# Designing a minibinder for a Pseudomonas aeruginosa phage tail assembly protein

Our target is a phage tail assembly protein from Pseudomonas aeruginosa.

Target sequence: MTWTPKPLPLHWPIQLPDGSTLDTLHPRAFTVEEHRAALARAGADEDARFEELAVLATGLTLETIEELKRPDYVSLSAWLAEYVNQPAYFFTGQKPENPDDVPLLVPIRSFGQVIDRIRLQVPTMKATKVMMAEKDPAKAAEFISSHCTGIPPADIVKLSLPDWHQLQGRLGDFLNKPADYFRNATSK

Starting minibinder: MTVEEAADELTEHLIYYAENIVNLGYELDDAVKLVNEALGRHSKDKDTQLEVLDMAKEKIAERREEIGDEVAEAANDIIAGAMRRLQ

In silico complex, binder last:
């Protein structure tokens, strides 16, 4: 199952410098790694961060994005907020039947193989201590994600944001919920 | 993906896992399992997997001064473990 972002029709089309008309945005499902790089380029300013993500998602120049009529810009903003914050099941409309064996919204590659689903291992406390000893939250998240999925850190950051958030949500269950929370997982 | 490309990528992962073993107490057997999983994605042929591991071992040796003796030794322990699992 492969998801792509819905096209965003502009209510007020705009003219591009080459004389053509832009009437629809085609957002791209950018990765965790690309998201982090965009935020690093923007720094701390919230407006600059949003602009970097808009450029990343649309492939348009900032100049062109600034030509959008305000309500169409707000629509792009709403899509970006949703894309970067919501888990994959928000976009498919169904929580996975088995949260520990899930299809990816957007497949990735690892060592030349296309990966279109993730199977999770529950971490031991010893592995969890390694994550806890890592001072950088991004690196800690990469470590435990890699440990639990079997996908190397450099490849796991290639996940789309929704797939990443769904993964982080389930890892949070492993790290914070008592064993009784998982009672039903043994029946399948 | 060529054997050399796979070995380059595996070398970076070996260094990452080895640093976690040395500095953070990550278990060798966990790192070995992850390396064997990555090798299996590259190729199902055991001889090819062993060739990737041999080349990675050479690349670790070349970078020993950069990464330090403890990290290089941990990376070699991972490689040795991965080779044992293939036999």
């Amino acid at each position: 199952m492969t998801w792509t972002p819905k096209p965003l029709p502009l209510h007020w089309p705009i003219q591009l410098p080459d004389g053509s008309t832009l009437d629809t945005l085609h957002p791209r499902a950018f990765t965790v790694e690309e998201h982090r790089a965009a935020l690093a380029r923007a720094g701390a300013d919230e407006d600059a961060r949003f602009e970097e993500l808009a450029v990343l998602a649309t492939g348009l120049t900032l100049e062109t994005i600034e030509e959008l009529k305000r309500p169409d810009y707000v629509s792009l903003s709403a899509w970006l907020a949703e894309y970067v914050n919501q888990p994959a099941y928000f976009f498919t409309g169904q929580k996975p039947e088995n949260p520990d064996d899930v299809p990816l919204l957007v497949p990735i590659r690892s060592f030349g193989q296309v990966i279109d689903r993730i199977r999770l291992q529950v971490p031991t406390m010893k592995a969890t201590k390694v994550m806890m000893a890592e001072k950088d939250p991004a690196k800690a998240a990469e470590f435990i994600s890699s440990h639990c999925t079997g996908i190397p850190p450099a490849d796991i950051v290639k996940l789309s944001l929704p797939d990443w958030h769904q993964l982080q949500g389930r890892l949070g269950d492993f790290l914070n919920k008592p064993a009784d929370y998982f009672r039903n997982a043994t029946s399948k | 993906m060529t054997v050399e490309e796979a070995a380059d990528e595996l070398t970076e992962h070996l260094i990452y896992y080895a640093e976690n073993i040395v500095n953070l107490g990550y278990e060798l057997d966990d790192a070995v399992k992850l390396v064997n999983e990555a090798l299996g994605r590259h190729s199902k042929d055991k001889d090819t997997q062993l060739e990737v591991l041999d080349m990675a071992k050479e690349k670790i040796a070349e970078r020993r001064e950069e990464i330090g003796d403890e990290v290089a030794e941990a990376a070699n322990d991972i490689i040795a473990g991965a080779m044992r699992r293939l036999q």

Every structure and effect we discuss comes from computation, and none from experiment.

## The first helix and the loop beyond it

We begin in the binder's first helix with H13Y, and predicted affinity is higher. The histidine lies against the target's F111 and P152. Tyrosine keeps both and reaches P153, while the binder's Y17 lets go of that proline. A larger, less polar ring probably suits this patch of phenylalanine and prolines. We carry H13Y forward.

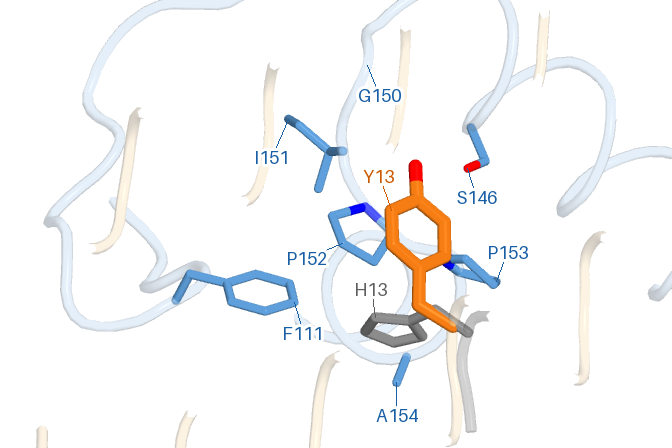
H13Y near the target's F111, P152 and P153, with the old side chain in gray, the new one in orange and target residues in blue. Here and below, any dashes link polar atoms that lie close in one sampled model; the text follows the consensus of the predictions, so the two can differ.

Further along the helix, N20V is predicted to bind more tightly than the best design so far. Asparagine only grazes the target's F143, whereas valine settles against it, and the binder's L24 gains contact with target E134. The likely reason is that an aromatic ring makes a better neighbor for a hydrocarbon than for a polar amide. N20V stays too.

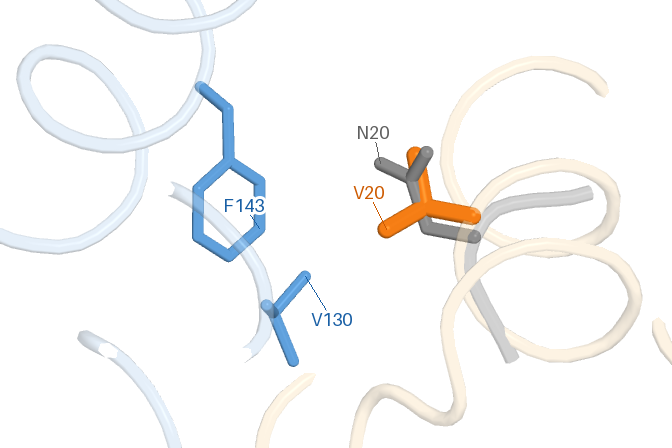
N20V beside the target's V130 and F143.

In the loop after this helix, Y26I is expected to be a far weaker binder. Tyrosine touches the target's V130, F143 and H147 and hydrogen-bonds to the histidine, but isoleucine retains only F143. Binder Y17 and L24 also lose their contacts with target F143 and E134, respectively. Being hydrophobic is apparently not enough here: the site seems to need tyrosine's reach, its hydroxyl, or both. We keep Y26.

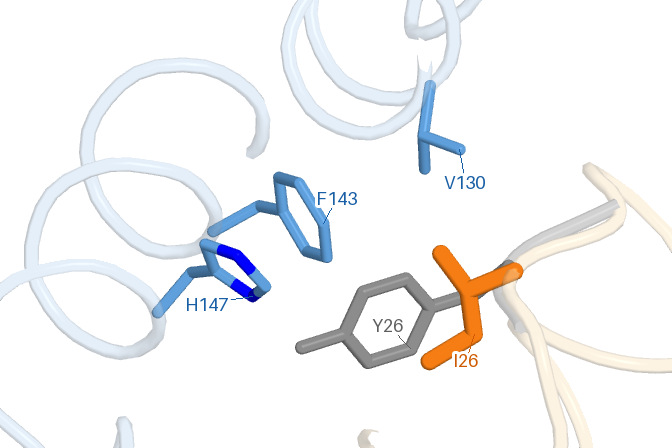
Y26I among the target's V130, F143 and H147.

Y17L+V35A, with one mutation in each of the first two helices, is predicted to bind better. In the best design so far, Y17 rests on the target's F143 and hydrogen-bonds to S146, yet leucine has no lasting contact with the target. Neither does valine or alanine at 35. The binder's L34 does gain contact with target G150, but the contacts don't really explain the improvement, and we can't credit either mutation alone. Both join the design.

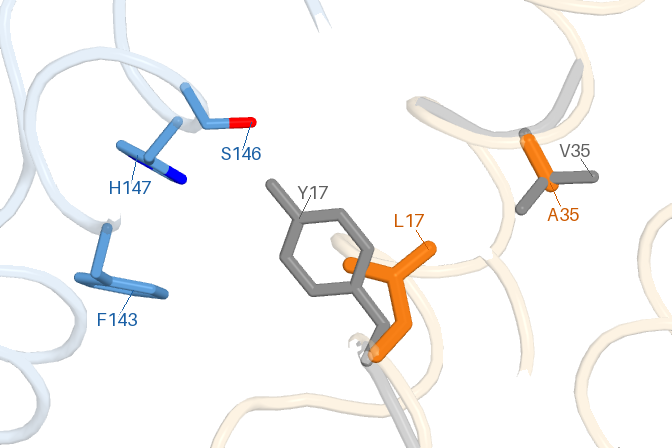
Y17L+V35A, shown with the target's F143, S146 and H147.

Back in the middle of the first helix, Y13S+Y16F lowers predicted affinity. Serine gives up the target's F111, P152 and P153 for a hydrogen bond to the backbone of A154. Phenylalanine at 16 keeps P153 and adds E142 and F143. Elsewhere, binder A6 and E9 gain contacts, while Y26 loses target V130. Stripping the bulk from position 13 is a plausible cause, though the paired change leaves that uncertain. Both tyrosines remain.

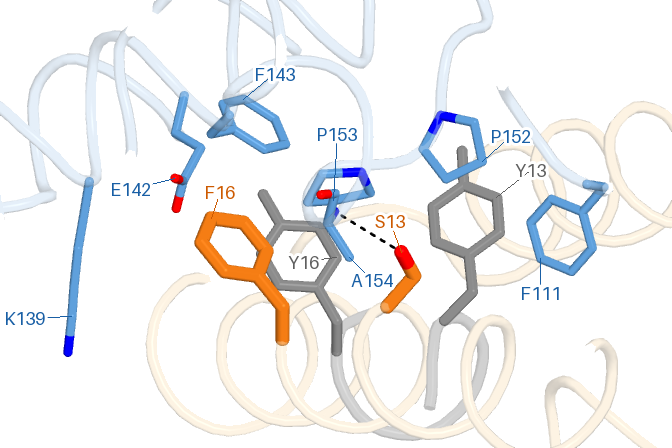
Y13S+Y16F near the target's F111, E142, F143, P152, P153 and A154.

## The second helix

With E37F, predicted affinity is about the same. Glutamate just brushes the target's T149 and G150, and phenylalanine lies against G150. However, binder L34 loses that same glycine, and binder R41 drops its hydrogen bond to target S110 while picking up I151. The ring may simply trade one contact for another, and we leave it out.

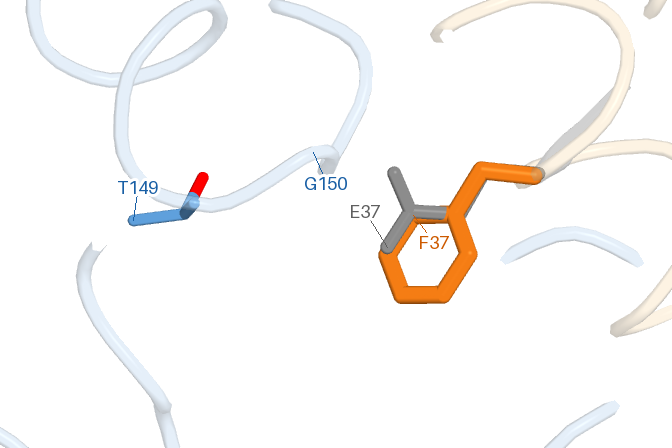
E37F beside the target's T149 and G150.

## Around the end of the first helix

L24M+E27D is predicted to bind about as well as the best design so far. Methionine keeps leucine's contacts with the target's A133 and E134 but loses V130. In the loop, aspartate stays against target K126 and forms a salt bridge with it, and binder R41 gains target I151. An exposed salt bridge often adds little, since water already solvates both charges. Neither mutation is kept.

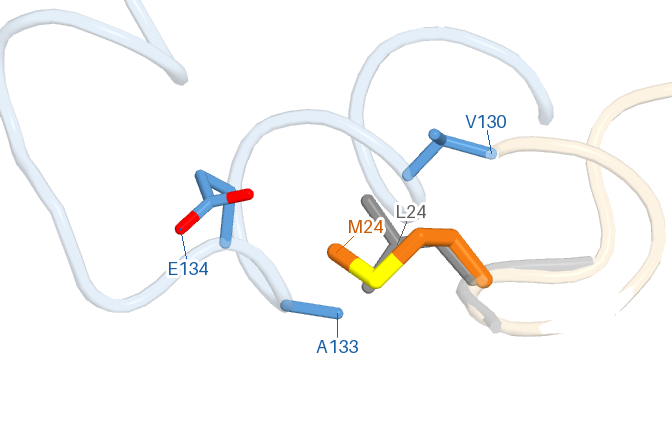
L24M with the target's V130, A133 and E134.

What about a polar residue at this position? L24Q leaves predicted affinity essentially unchanged. Glutamine still touches the target's A133, loses E134, and hydrogen-bonds to the backbone of V130. The site does not seem to insist on a hydrocarbon, and we stay with leucine.

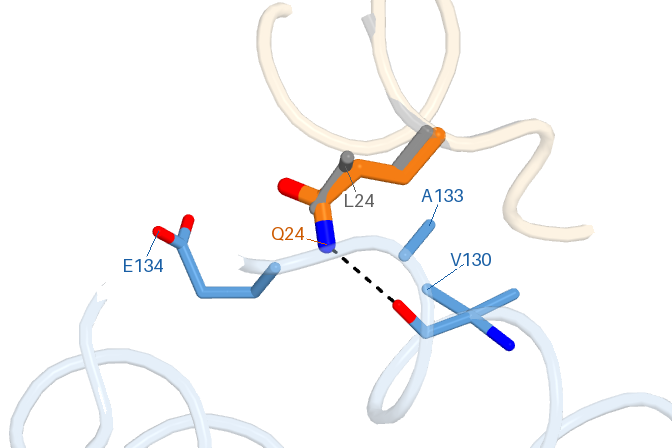
L24Q next to the target's V130, A133 and E134.

The aromatic variant, L24Y, is expected to be neither a stronger nor a weaker binder. Tyrosine keeps the target's V130, A133 and E134 and adds a hydrogen bond to the glutamate. That bond may only replace one made with water, so an extra interaction need not be a gain. Leucine remains.

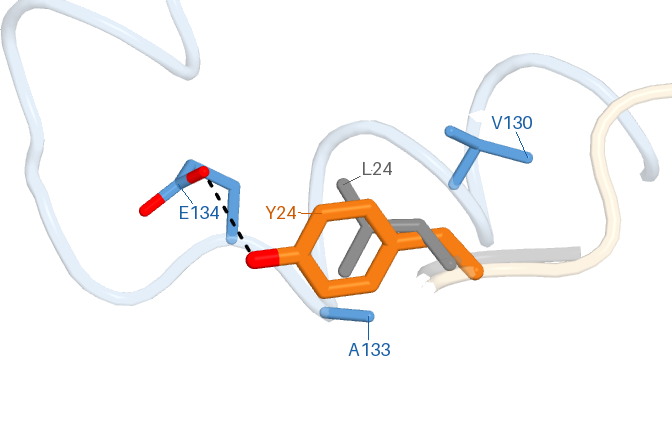
L24Y alongside the target's V130, A133 and E134.

## The target's F111 loop and its neighbors

In the second helix, R41M is predicted neither to stabilize nor to destabilize the complex. Arginine hydrogen-bonds to the target's S110 and the backbone of G150. Methionine forfeits those bonds, keeps touching S110 and Q113, and adds F111. Meanwhile binder Y13 loses target F111, and L34 loses G150. New nonpolar contact may offset these losses, but we retain arginine.

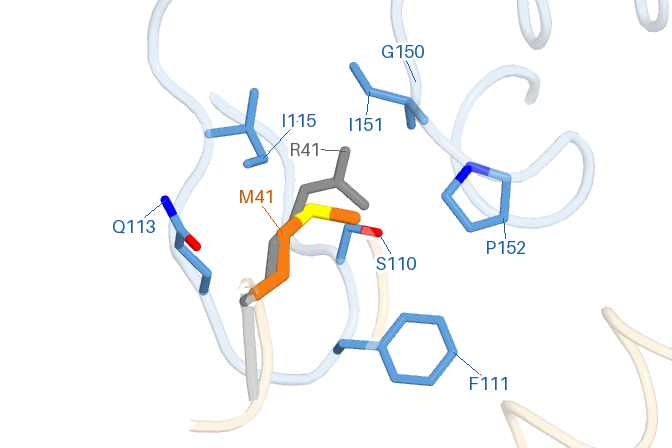
R41M among the target's S110, F111, Q113 and G150.

L10M, in the first helix, makes no appreciable difference to predicted affinity. Leucine and methionine both lean against the target's F111, as we might expect from nonpolar side chains of similar size. We keep L10.

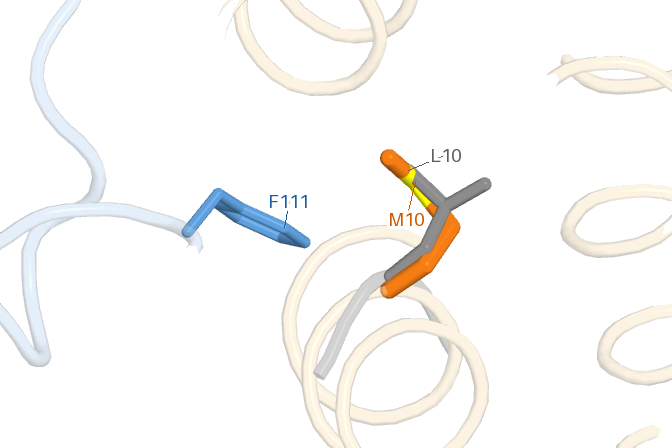
L10M beside the target's F111.

M1E+V20I is predicted to bind about as tightly as the best design so far. At the binder's N-terminus, glutamate preserves methionine's contacts with the target's F111 and G112 and adds a hydrogen bond to the G112 backbone. Isoleucine meets target F143 just as valine does. The same surfaces stay covered, which may be why little changes. We take neither mutation.

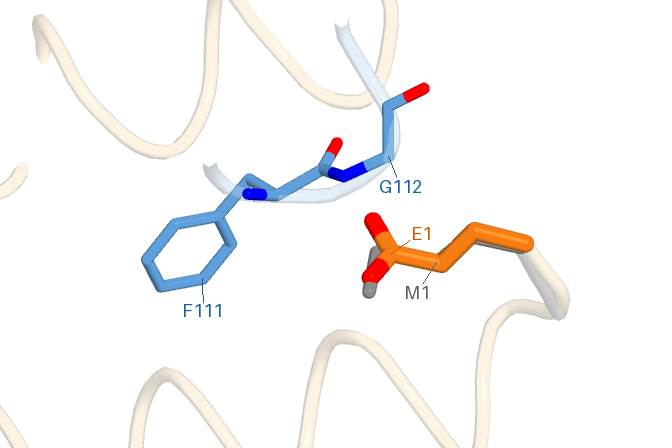
M1E next to the target's F111 and G112.

Early in the first helix, A6H+L10N is predicted to destabilize the complex. Alanine skims the target's F111, while histidine finds no stable partner. Asparagine still touches F111, but offers an amide where leucine offered hydrocarbon. Binder M1 also loses target F111 and G112, although R41 gains F111. A more polar setting for that ring may be the problem, but we can't separate the mutations, and we discard both.

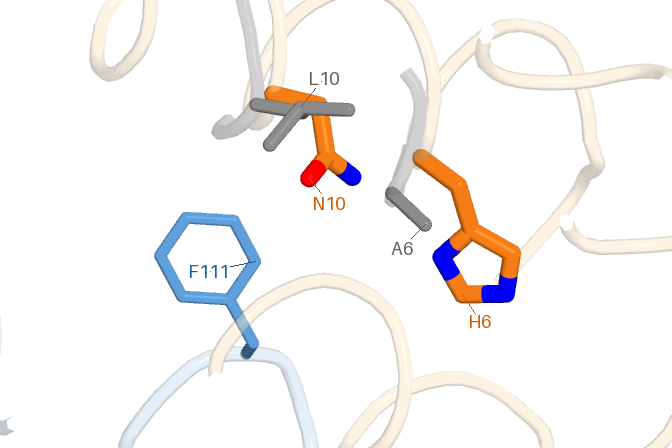
A6H+L10N around the target's F111.

For E9D+H42D, predicted affinity holds roughly level. The shorter acid at 9 still touches the target's F111. In the second helix, H42 hardly reaches F111, and its replacement makes a backbone-to-backbone hydrogen bond with it, which needs no particular side chain. These positions seem to tolerate aspartate, but the pair is not carried forward.

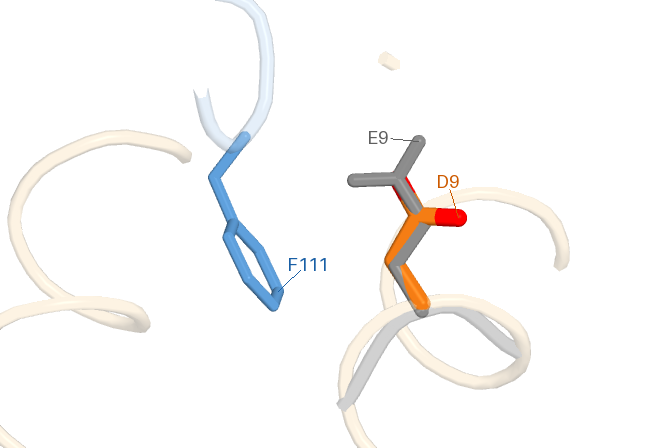
E9D beside the target's F111.

## The face of the first helix

Y13L is expected to be a comparable binder to the best design so far. Leucine holds the target's F111 and P152 but loses P153. In the second helix, binder D30 and L34 gain contact with target H147 and S146, and K33 hydrogen-bonds to target Q121. These may compensate, but the result suggests that position 13 needs nonpolar bulk more than an aromatic ring. Tyrosine stays.

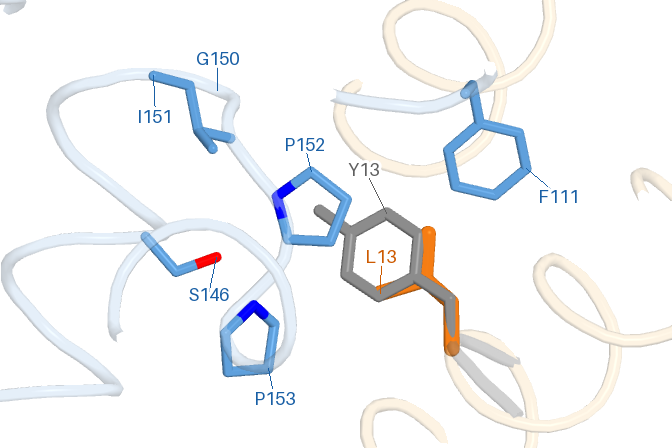
Y13L near the target's F111, P152 and P153.

L24G+A38V is predicted to bind no better and no worse. Glycine abandons leucine's contacts with the target's A133 and E134 and only grazes V130. In the second helix, valine keeps alanine's contact with target F111 and adds P152, while binder Y13 loses F111. A gain could be masking a loss, though the result also fits the tolerance we have seen at 24. We adopt neither.

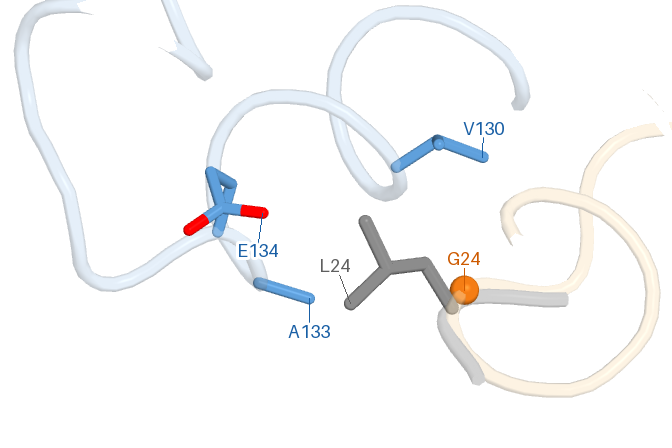
L24G with the target's V130, A133 and E134.

## What this target wants

The best design overall is H13Y+Y17L+N20V+V35A. It is predicted to bind far more tightly than the starting design, and its interface is modelled with confidence.

Its sequence: MTVEEAADELTEYLIYLAEVIVNLGYELDDAVKLANEALGRHSKDKDTQLEVLDMAKEKIAERREEIGDEVAEAANDIIAGAMRRLQ

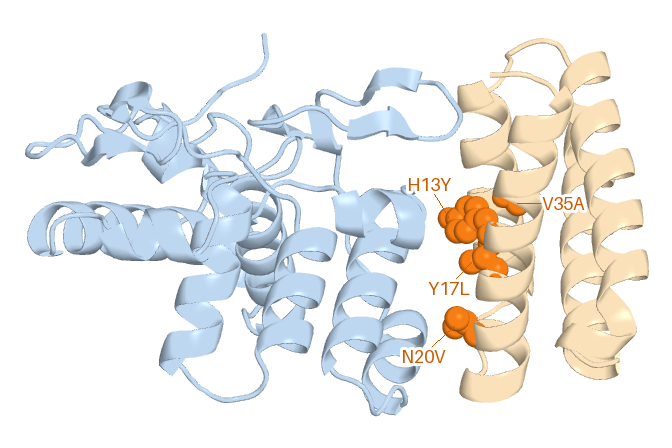
The whole final complex, with the target in pale blue, the binder in pale orange and the side chains that differ from the start as orange spheres.

The predictions favor covering two largely nonpolar patches on the target. At the patch formed by V130, F143 and H147, they favor tyrosine at binder position 26, which spans these residues and hydrogen-bonds to the histidine. Beside it, position 20 suits a small branched hydrophobe against F143: valine, or probably isoleucine.

At the target's F111, P152 and P153, they favor a bulky, mostly nonpolar residue at binder position 13, either tyrosine or leucine, supported by leucine or methionine at 10. Leucine at 17 and alanine at 35 are favored as a pair, for reasons that remain unclear. Position 24 accepts varied side chains, and 41 takes arginine or methionine.

The predictions argue most strongly against replacing the binder's Y26 with isoleucine. They also disfavor the pairs that put a small polar residue at 10 or 13, beside the target's F111. Added hydrogen bonds or a salt bridge around the edges bring no clear predicted gain, so the priority is to keep the target's F111 and F143 well covered and to preserve the tyrosine that reaches H147.